Minibinder designs against a NatK-like sensor kinase domain

The target was the sensor histidine kinase NatK-like C-terminal domain-containing protein from Oscillibacter sp.

Target sequence: MLSGNRVMDAVISLRMMEAKRSFIRFETKLVLPERIPLSDVIFASLVGNLLDNAVEACKKLPEEDREIQFEIRPWKQMLYIYCANSSDGAYQLGTRGVLLTTKQSSGHGIGVRRMREIVEQTGGTCQFEPEDKRFTVSIMIPLEENQA

Starting binder: RRRIRRFFAFLIRRVRARARSGRRRRRRGGFRQYLLFLARLARDDDDDDDELVRDARSVLDDLGVPPDSIYRR

This is the structural model for those sequences.
């Protein structure tokens, strides 16, 4: 049990197995708060698509270059989500270099736009950092201040 | 912790850049959400609020938007 949430553990475990089959070095740190301002289904979809995109990007590289770093944890009443993967640097950039899409999940997953929409509905934000050999997604989501 | 500090450093930099342009007052790309996150960070009285919290407070003060004004709206 990686995080103590059964749906999330299943989603992540499936992607870790795929990463292992594809010779991807997968580093993870998972700490989930008891309450998150998203349904389990939507949150699992967000995380699953983050990892699917990372795995697809790594598979374009030689096996020795494949790495994913994934972290979820609460921090100062916010939820931090981090996913970085090895990349070939082939990004779709729009006017003035703004990232349009990663193409990794087109056709059967959620894209950058949809992930941003999900996160922004919680009052959160996404940062995407496309680099020559690394692609990083950082997400911050506010948590409730209610003390039960 | 380095990852989270990097996140806020980029956030602060983006807010400062938009503030300097003065004409980019359009509410797209989550600028309001950036300010809300900085306000939440700036109001935190946790022990590790030294440098990041000071930077967030400085940015909000420069914009004339104290953390309490954002929180109350």
């Amino acid at each position: 049990m990686l995080s103590g949430n059964r749906v999330m553990d299943a989603v992540i475990s499936l992607r870790m197995m795929e990463a292992k089959r594809s010779f991807i070095r997968f580093e993870t740190k998972l700490v989930l708060p008891e309450r998150i301002p998203l349904s389990d289904v939507i949150f699992a979809s967000l995380v699953g698509n983050l990892l699917d995109n990372a795995v697809e990007a790594c598979k374009k590289l030689p096996e020795e270059d494949r790495e994913i770093q994934f972290e979820i944890r609460p921090w100062k009443q916010m939820l931090y989500i981090y996913c970085a993967n090895s990349s070939d640097g082939a990004y779709q950039l729009g006017t003035r270099g703004v990232l349009l899409t990663t193409k990794q999940s087109s056709g059967h997953g959620i894209g950058v736009r949809r992930m941003r929409e999900i996160v922004e509905q919680t009052g959160g934000t996404c940062q995407f950092e496309p680099e020559d050999k690394r692609f990083t997604v950082s997400i911050m989501i506010p948590l409730e201040e209610n003390q039960a | 912790r380095r990852r989270i500090r990097r996140f806020f450093a980029f956030l602060i930099r983006r807010v400062r850049a938009r503030a300097r342009s003065g004409r980019r007052r359009r509410r797209r790309g989550g600028f309001r959400q950036y300010l809300l996150f900085l306000a939440r960070l700036a109001r935190d009285d946790d022990d590790d609020d030294d440098e990041l919290v000071r930077d967030a407070r400085s940015v909000l003060d420069d914009l004339g938007v104290p953390p309490d004004s954002i929180y109350r709206r």

All structures and binding effects here are computed estimates that only experiments could confirm.

The first design, R6Y/Q33L, probably bound less tightly than the template (the best design so far, initially the starting binder). Binder R6 had formed a salt bridge with target E129, and binder Q33 had rested on target G123. The mutations removed a charge and an amide, and the variant could not be placed reliably on the target.

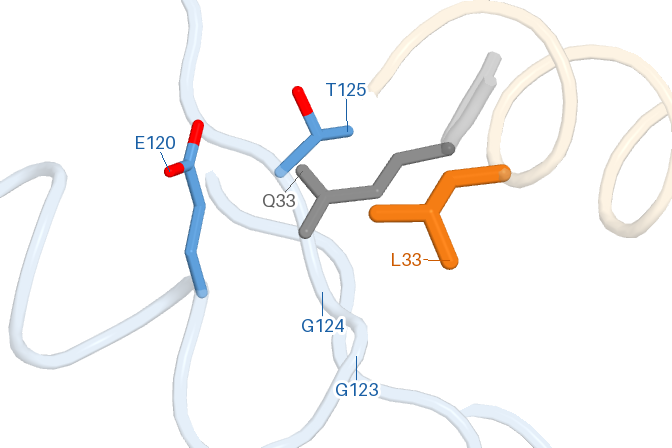
Q33L near target E120, G123, G124 and T125, with the old side chain gray, the new one orange and target residues blue. The close-ups each come from a single predicted structure, whose polar contacts are dashed; only those that persist from model to model count as bonds in the text.

For F37W/D48Q, the prediction was worse than for the template. F37, in the binder's second helix, had covered a patch including target M78, G124, M140 and P142, whereas loop residue D48 had no lasting contact. No dependable complex emerged, perhaps because tryptophan was too bulky for that patch.

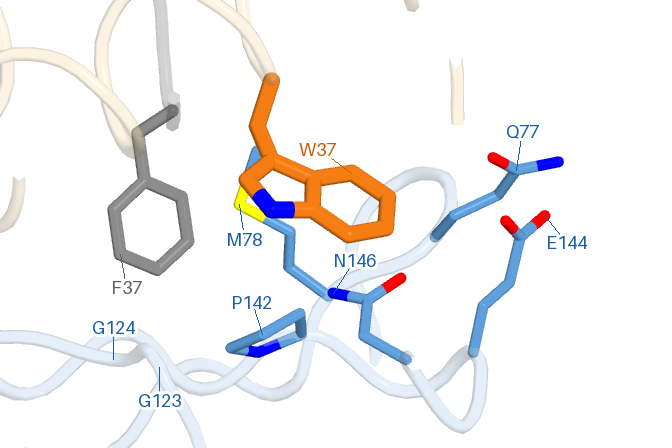
F37W beside target M78, G123, G124 and P142.

When I4L/L11V was assessed, it underperformed the template in the prediction. In the first helix, I4 had lain against target W75 and Y80, while L11 only grazed target Q127. Both mutations kept the hydrophobic character, so shape may have mattered, but the binding mode was too uncertain to tell.

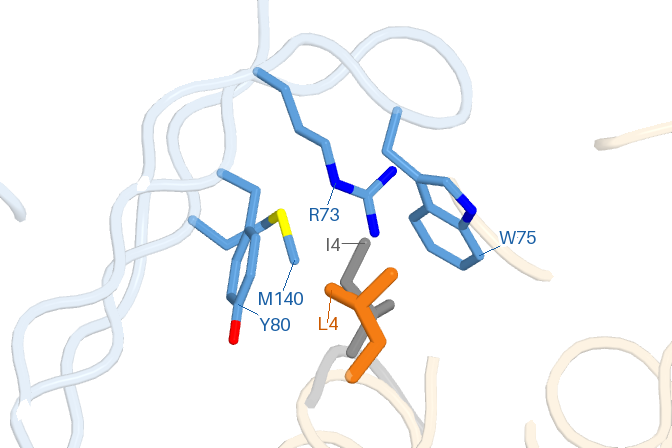
I4L beside target R73, W75, Y80 and M140.

The R1I/F8Y variant may well have bound far less tightly than the template. Binder R1 had only brushed target R73, but F8 had nestled among target W75, M78 and M140. A hydroxyl could be costly in such nonpolar surroundings, although no reliable structure was available to support this.

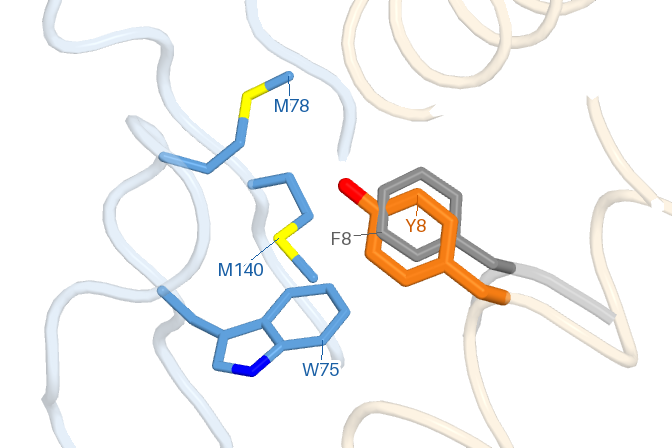
F8Y among target W75, M78 and M140.

F37L/D44L probably tightened binding, and became the template. L37 kept the phenylalanine's contacts with target G124, T125, M140 and P142 but gave up M78 and I141. Loop residue L44 still leaned on target K76, without the aspartate's salt bridge. Binder I4 also reached target M140, and Q33 reached G124. The smaller residue at 37 may have let the helices settle closer, though neither mutation was tested alone.

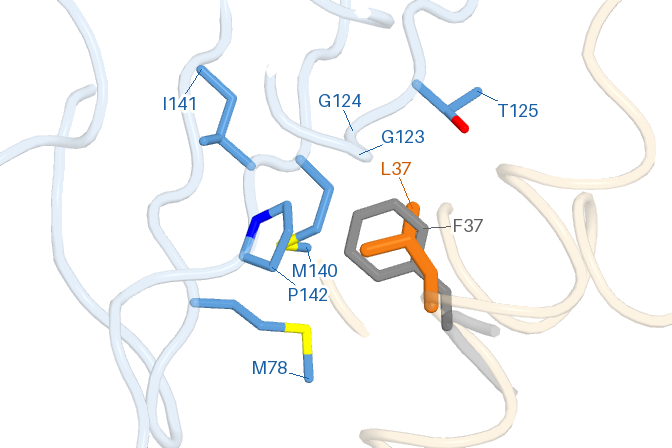
F37L over target G124, T125, M140 and P142.

For R3Y/F7S, the computed result was far worse than the template's. R3 had hydrogen-bonded to target Q69, paired with E71 and lain against Y80 and Y82. F7 had covered target Q127, S138 and M140. With both the charge and the phenyl ring gone, the binder had no clear placement on these strands.

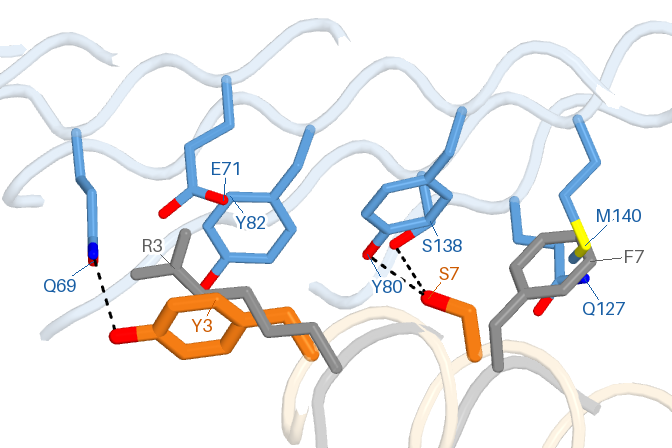
F7S and R3Y with target Q69, E71, Y80, Y82, Q127, S138 and M140.

On assessment, R6N/R40H was predicted to underperform the template. N6 lost the salt bridge to target E129 and found no replacement. In the second helix, R40 had hydrogen-bonded to the backbone of target Q77 and L143 and touched M78, P142 and E145, while H40 kept only M78. Both sites seemed to benefit from arginine's reach.

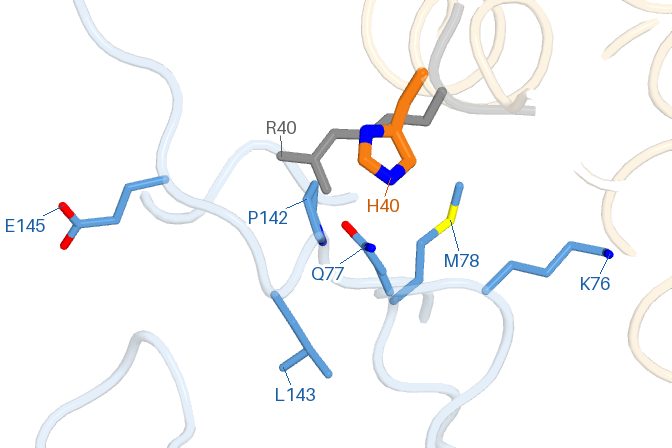
R40H near target Q77, M78, P142, L143 and E145.

The R6L/L44R variant was expected to bind far less tightly than the template, and its position on the target was unresolved. Leucine at 6 could not pair with target E129, and arginine at 44 put a positive charge where leucine had touched target K76. Lost attraction and added repulsion could both have contributed.

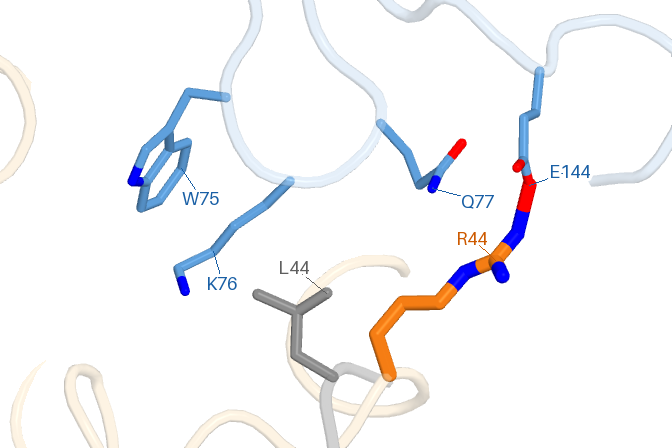
L44R near target W75, K76 and Q77.

Q33L/L41Q probably weakened binding greatly, and gave no trustworthy complex. Binder Q33 had lain against target E120, G123 and G124, and L41 against target W75. The pair put a nonpolar group beside exposed backbone and a polar one beside an aromatic ring, plausibly a mismatch at each site.

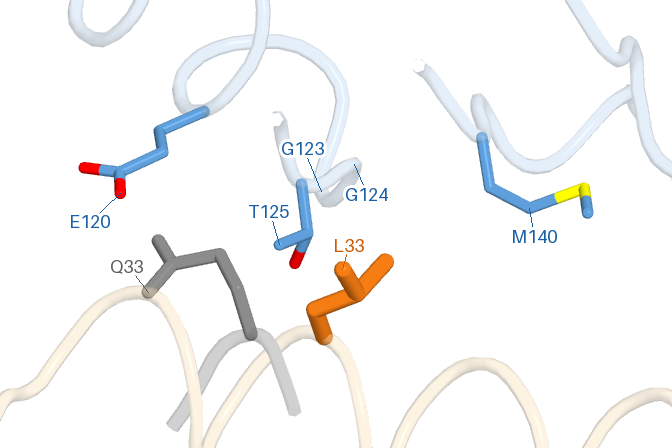
Q33L laid onto the earlier design's pose, near target E120, G123 and G124.

For F10L/Q33N, the prediction was better than the template's, and both mutations were carried forward. L10 touched target Q127 as F10 had. Where Q33 had only made packing contacts, the shorter N33 hydrogen-bonded to the backbone of target E120 and G124 while still touching G123. These bonds offered the likeliest explanation, and the gain came despite a lost salt bridge between binder D46 and target K76.

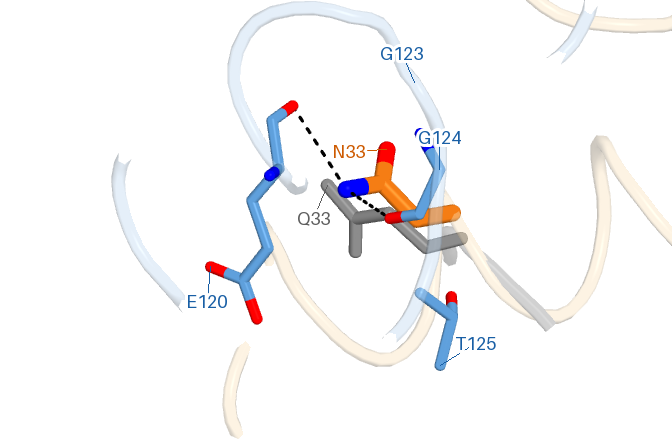
Q33N beside target E120, G123, G124 and T125.

Assessed next, R2I/L11F fell far below the template in predicted binding. Neither residue at position 2 engaged the target. F11 pressed on target T125, where L11 had merely skimmed Q127. Despite some gains nearby, binder I4, L36 and L37 lost their contacts with target M140, G123 and G124, respectively, suggesting that the ring shifted the helices.

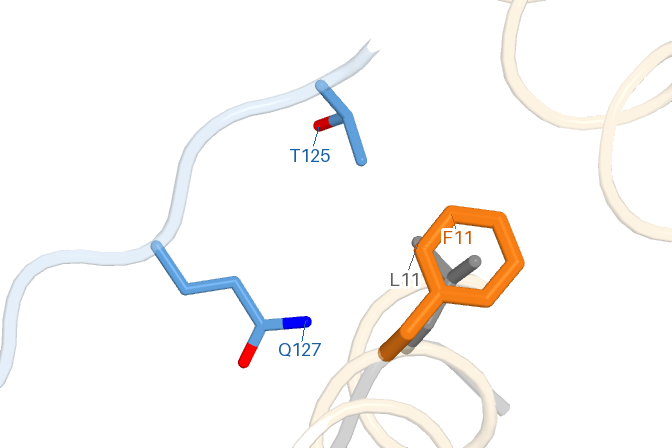
L11F near target T125 and Q127.

The L11F/L44E variant may well have bound much less tightly than the template. F11 again met target T125, and I4 again lost target M140. E44 touched target K76 without a salt bridge and gave up leucine's contact with W75, although binder D46 regained its pairing with K76. A second large drop with L11F cast suspicion on that mutation, without clearing L44E.

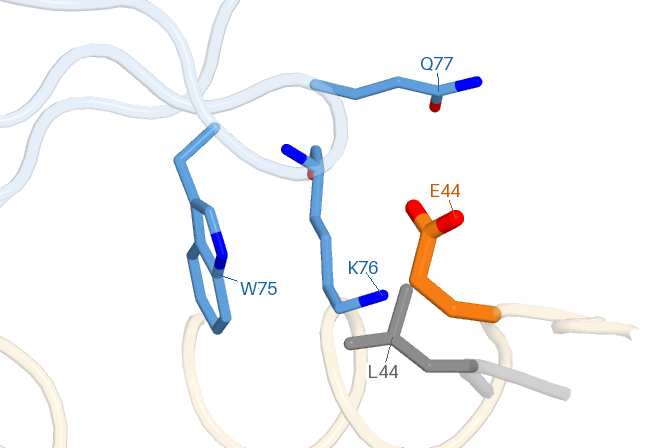
L44E near target W75, K76 and Q77.

N33S/D49N probably left binding about as tight as before, and the template was retained. S33 kept the hydrogen bond to the backbone of target G124 but not the contacts with E120 and G123. Loop position 49 stayed out of the interface. A small polar residue reaching G124 therefore seemed sufficient at 33.

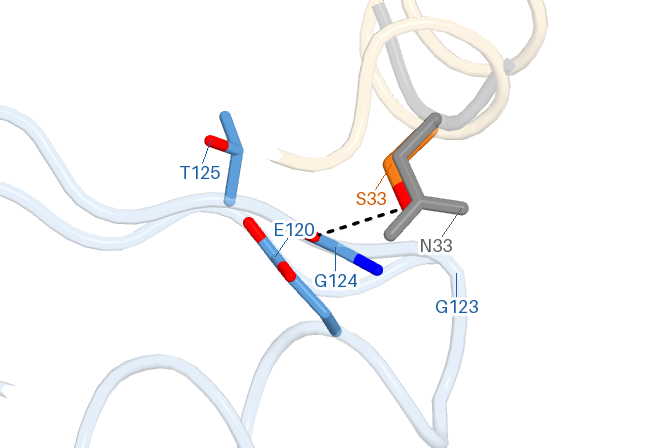
N33S beside target E120, G123, G124 and T125.

For R6G/Y34F, the computed outcome was worse than the template's. G6 gave up the salt bridge to target E129, and glycine may also have loosened the first helix. F34 rested on target T125 as the tyrosine had. Binder F7 gained target Y80, but neighbors in the second helix slipped, L36 from target G123 and L37 from G124 and P142.

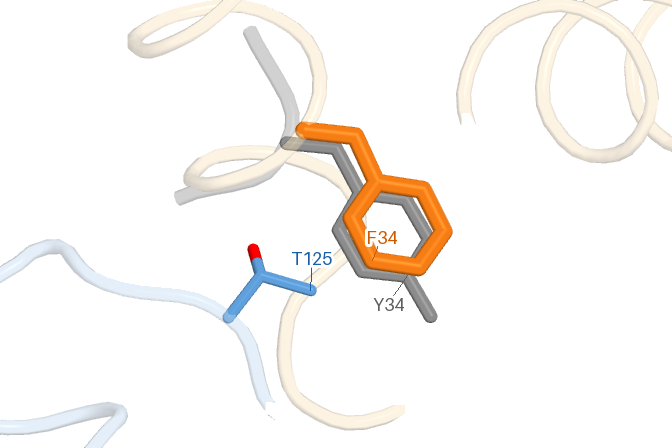
Y34F beside target T125.

When R3K/F7D was assessed, its predicted binding fell far short of the template's, with no credible placement on the target. Lysine kept the charge at 3 but lacked the guanidinium group that had engaged target Q69 and E71. Aspartate at 7 put a charge where the ring had covered target Q127, S138 and M140, probably the harsher change.

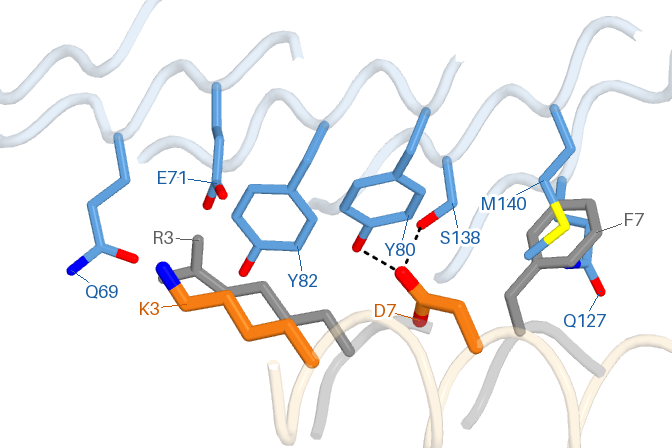
F7D and R3K with target Q69, E71, Y80, Y82, Q127, S138 and M140.

The R3E/F7G variant was expected to bind far more weakly than the template. E3 still lay on target Y80 and Y82, but lost Q69 and faced E71 with a like charge in place of a salt bridge. G7 retained only a backbone hydrogen bond to target Q127, with none of the ring's packing. Either change could account for the drop.

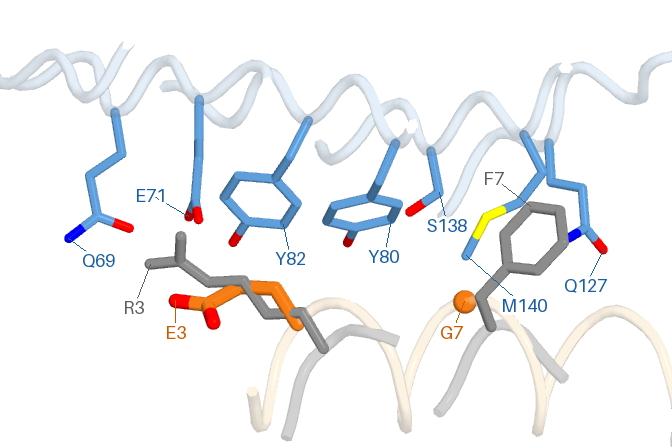
F7G and R3E with target Q69, E71, Y80, Y82, Q127, S138 and M140.

R1D/G30R probably strengthened binding, and became the template. R1 had by then no stable contact, whereas D1 formed a salt bridge with target R73. G30, in the second helix, had hardly reached target E120, but R30 lay against it and formed a salt bridge, despite the like charge of target R116 nearby. The new charge pairs apparently outweighed this and the lost contacts of I4 with target M140 and L37 with G124.

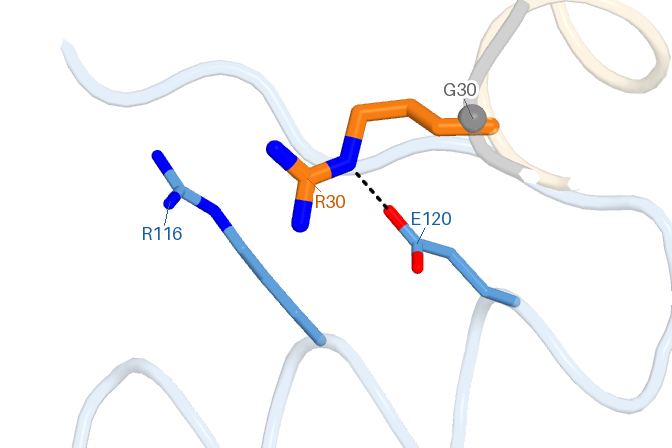
G30R near target R116 and E120.

For Y34D/L41F, the prediction was worse than the template's. D34 hydrogen-bonded to target T125 instead of packing against it, and F41 touched target W75 as leucine had. Binder R14 gained hydrogen bonds to target T125 and C126, while L36 lost target G123 and R72 lost P142. These mixed changes did not clearly explain the result.

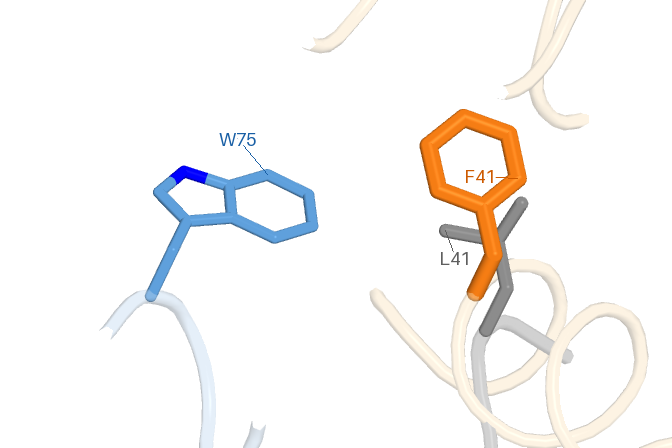
L41F beside target W75.

The best design combined F37L/D44L, F10L/Q33N and R1D/G30R. It was predicted to bind far better than the starting binder, with a confidently modelled interface.

Final binder: DRRIRRFFALLIRRVRARARSGRRRRRRGRFRNYLLLLARLARLDDDDDDELVRDARSVLDDLGVPPDSIYRR

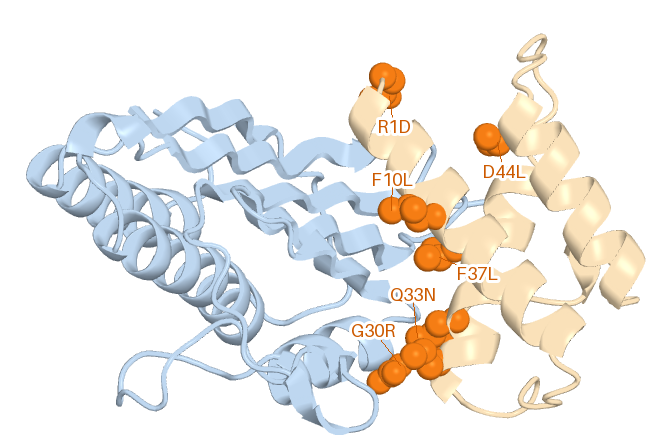
The final complex, with the target pale blue, the binder pale orange and side chains that differ from the start shown as orange spheres.

Overall, the predictions favored a hydrophobic center on target W75, M78, Y80, M140 and P142, supplied by binder I4, F7, F8, L37 and L41, with leucines also at 10 and 44 and Y34 on target T125. Around it they favored matched charges: binder D1 with target R73, R3 with E71, R6 with E129, R30 with E120, and R40 with E145 and the backbone of Q77 and L143. Position 33 suited asparagine or serine, which could hydrogen-bond to the backbone of target G124.

The predictions disfavored designs that replaced R3, R6, F7 or R40, placed larger aromatics at 11, 37 or 41, added polarity at 8 or 41, put leucine at 33, or returned a charge to 44. Because every design carried a pair of mutations, these preferences remained inferences, best supported where a pattern recurred, as at positions 3, 6, 7, 11 and 33.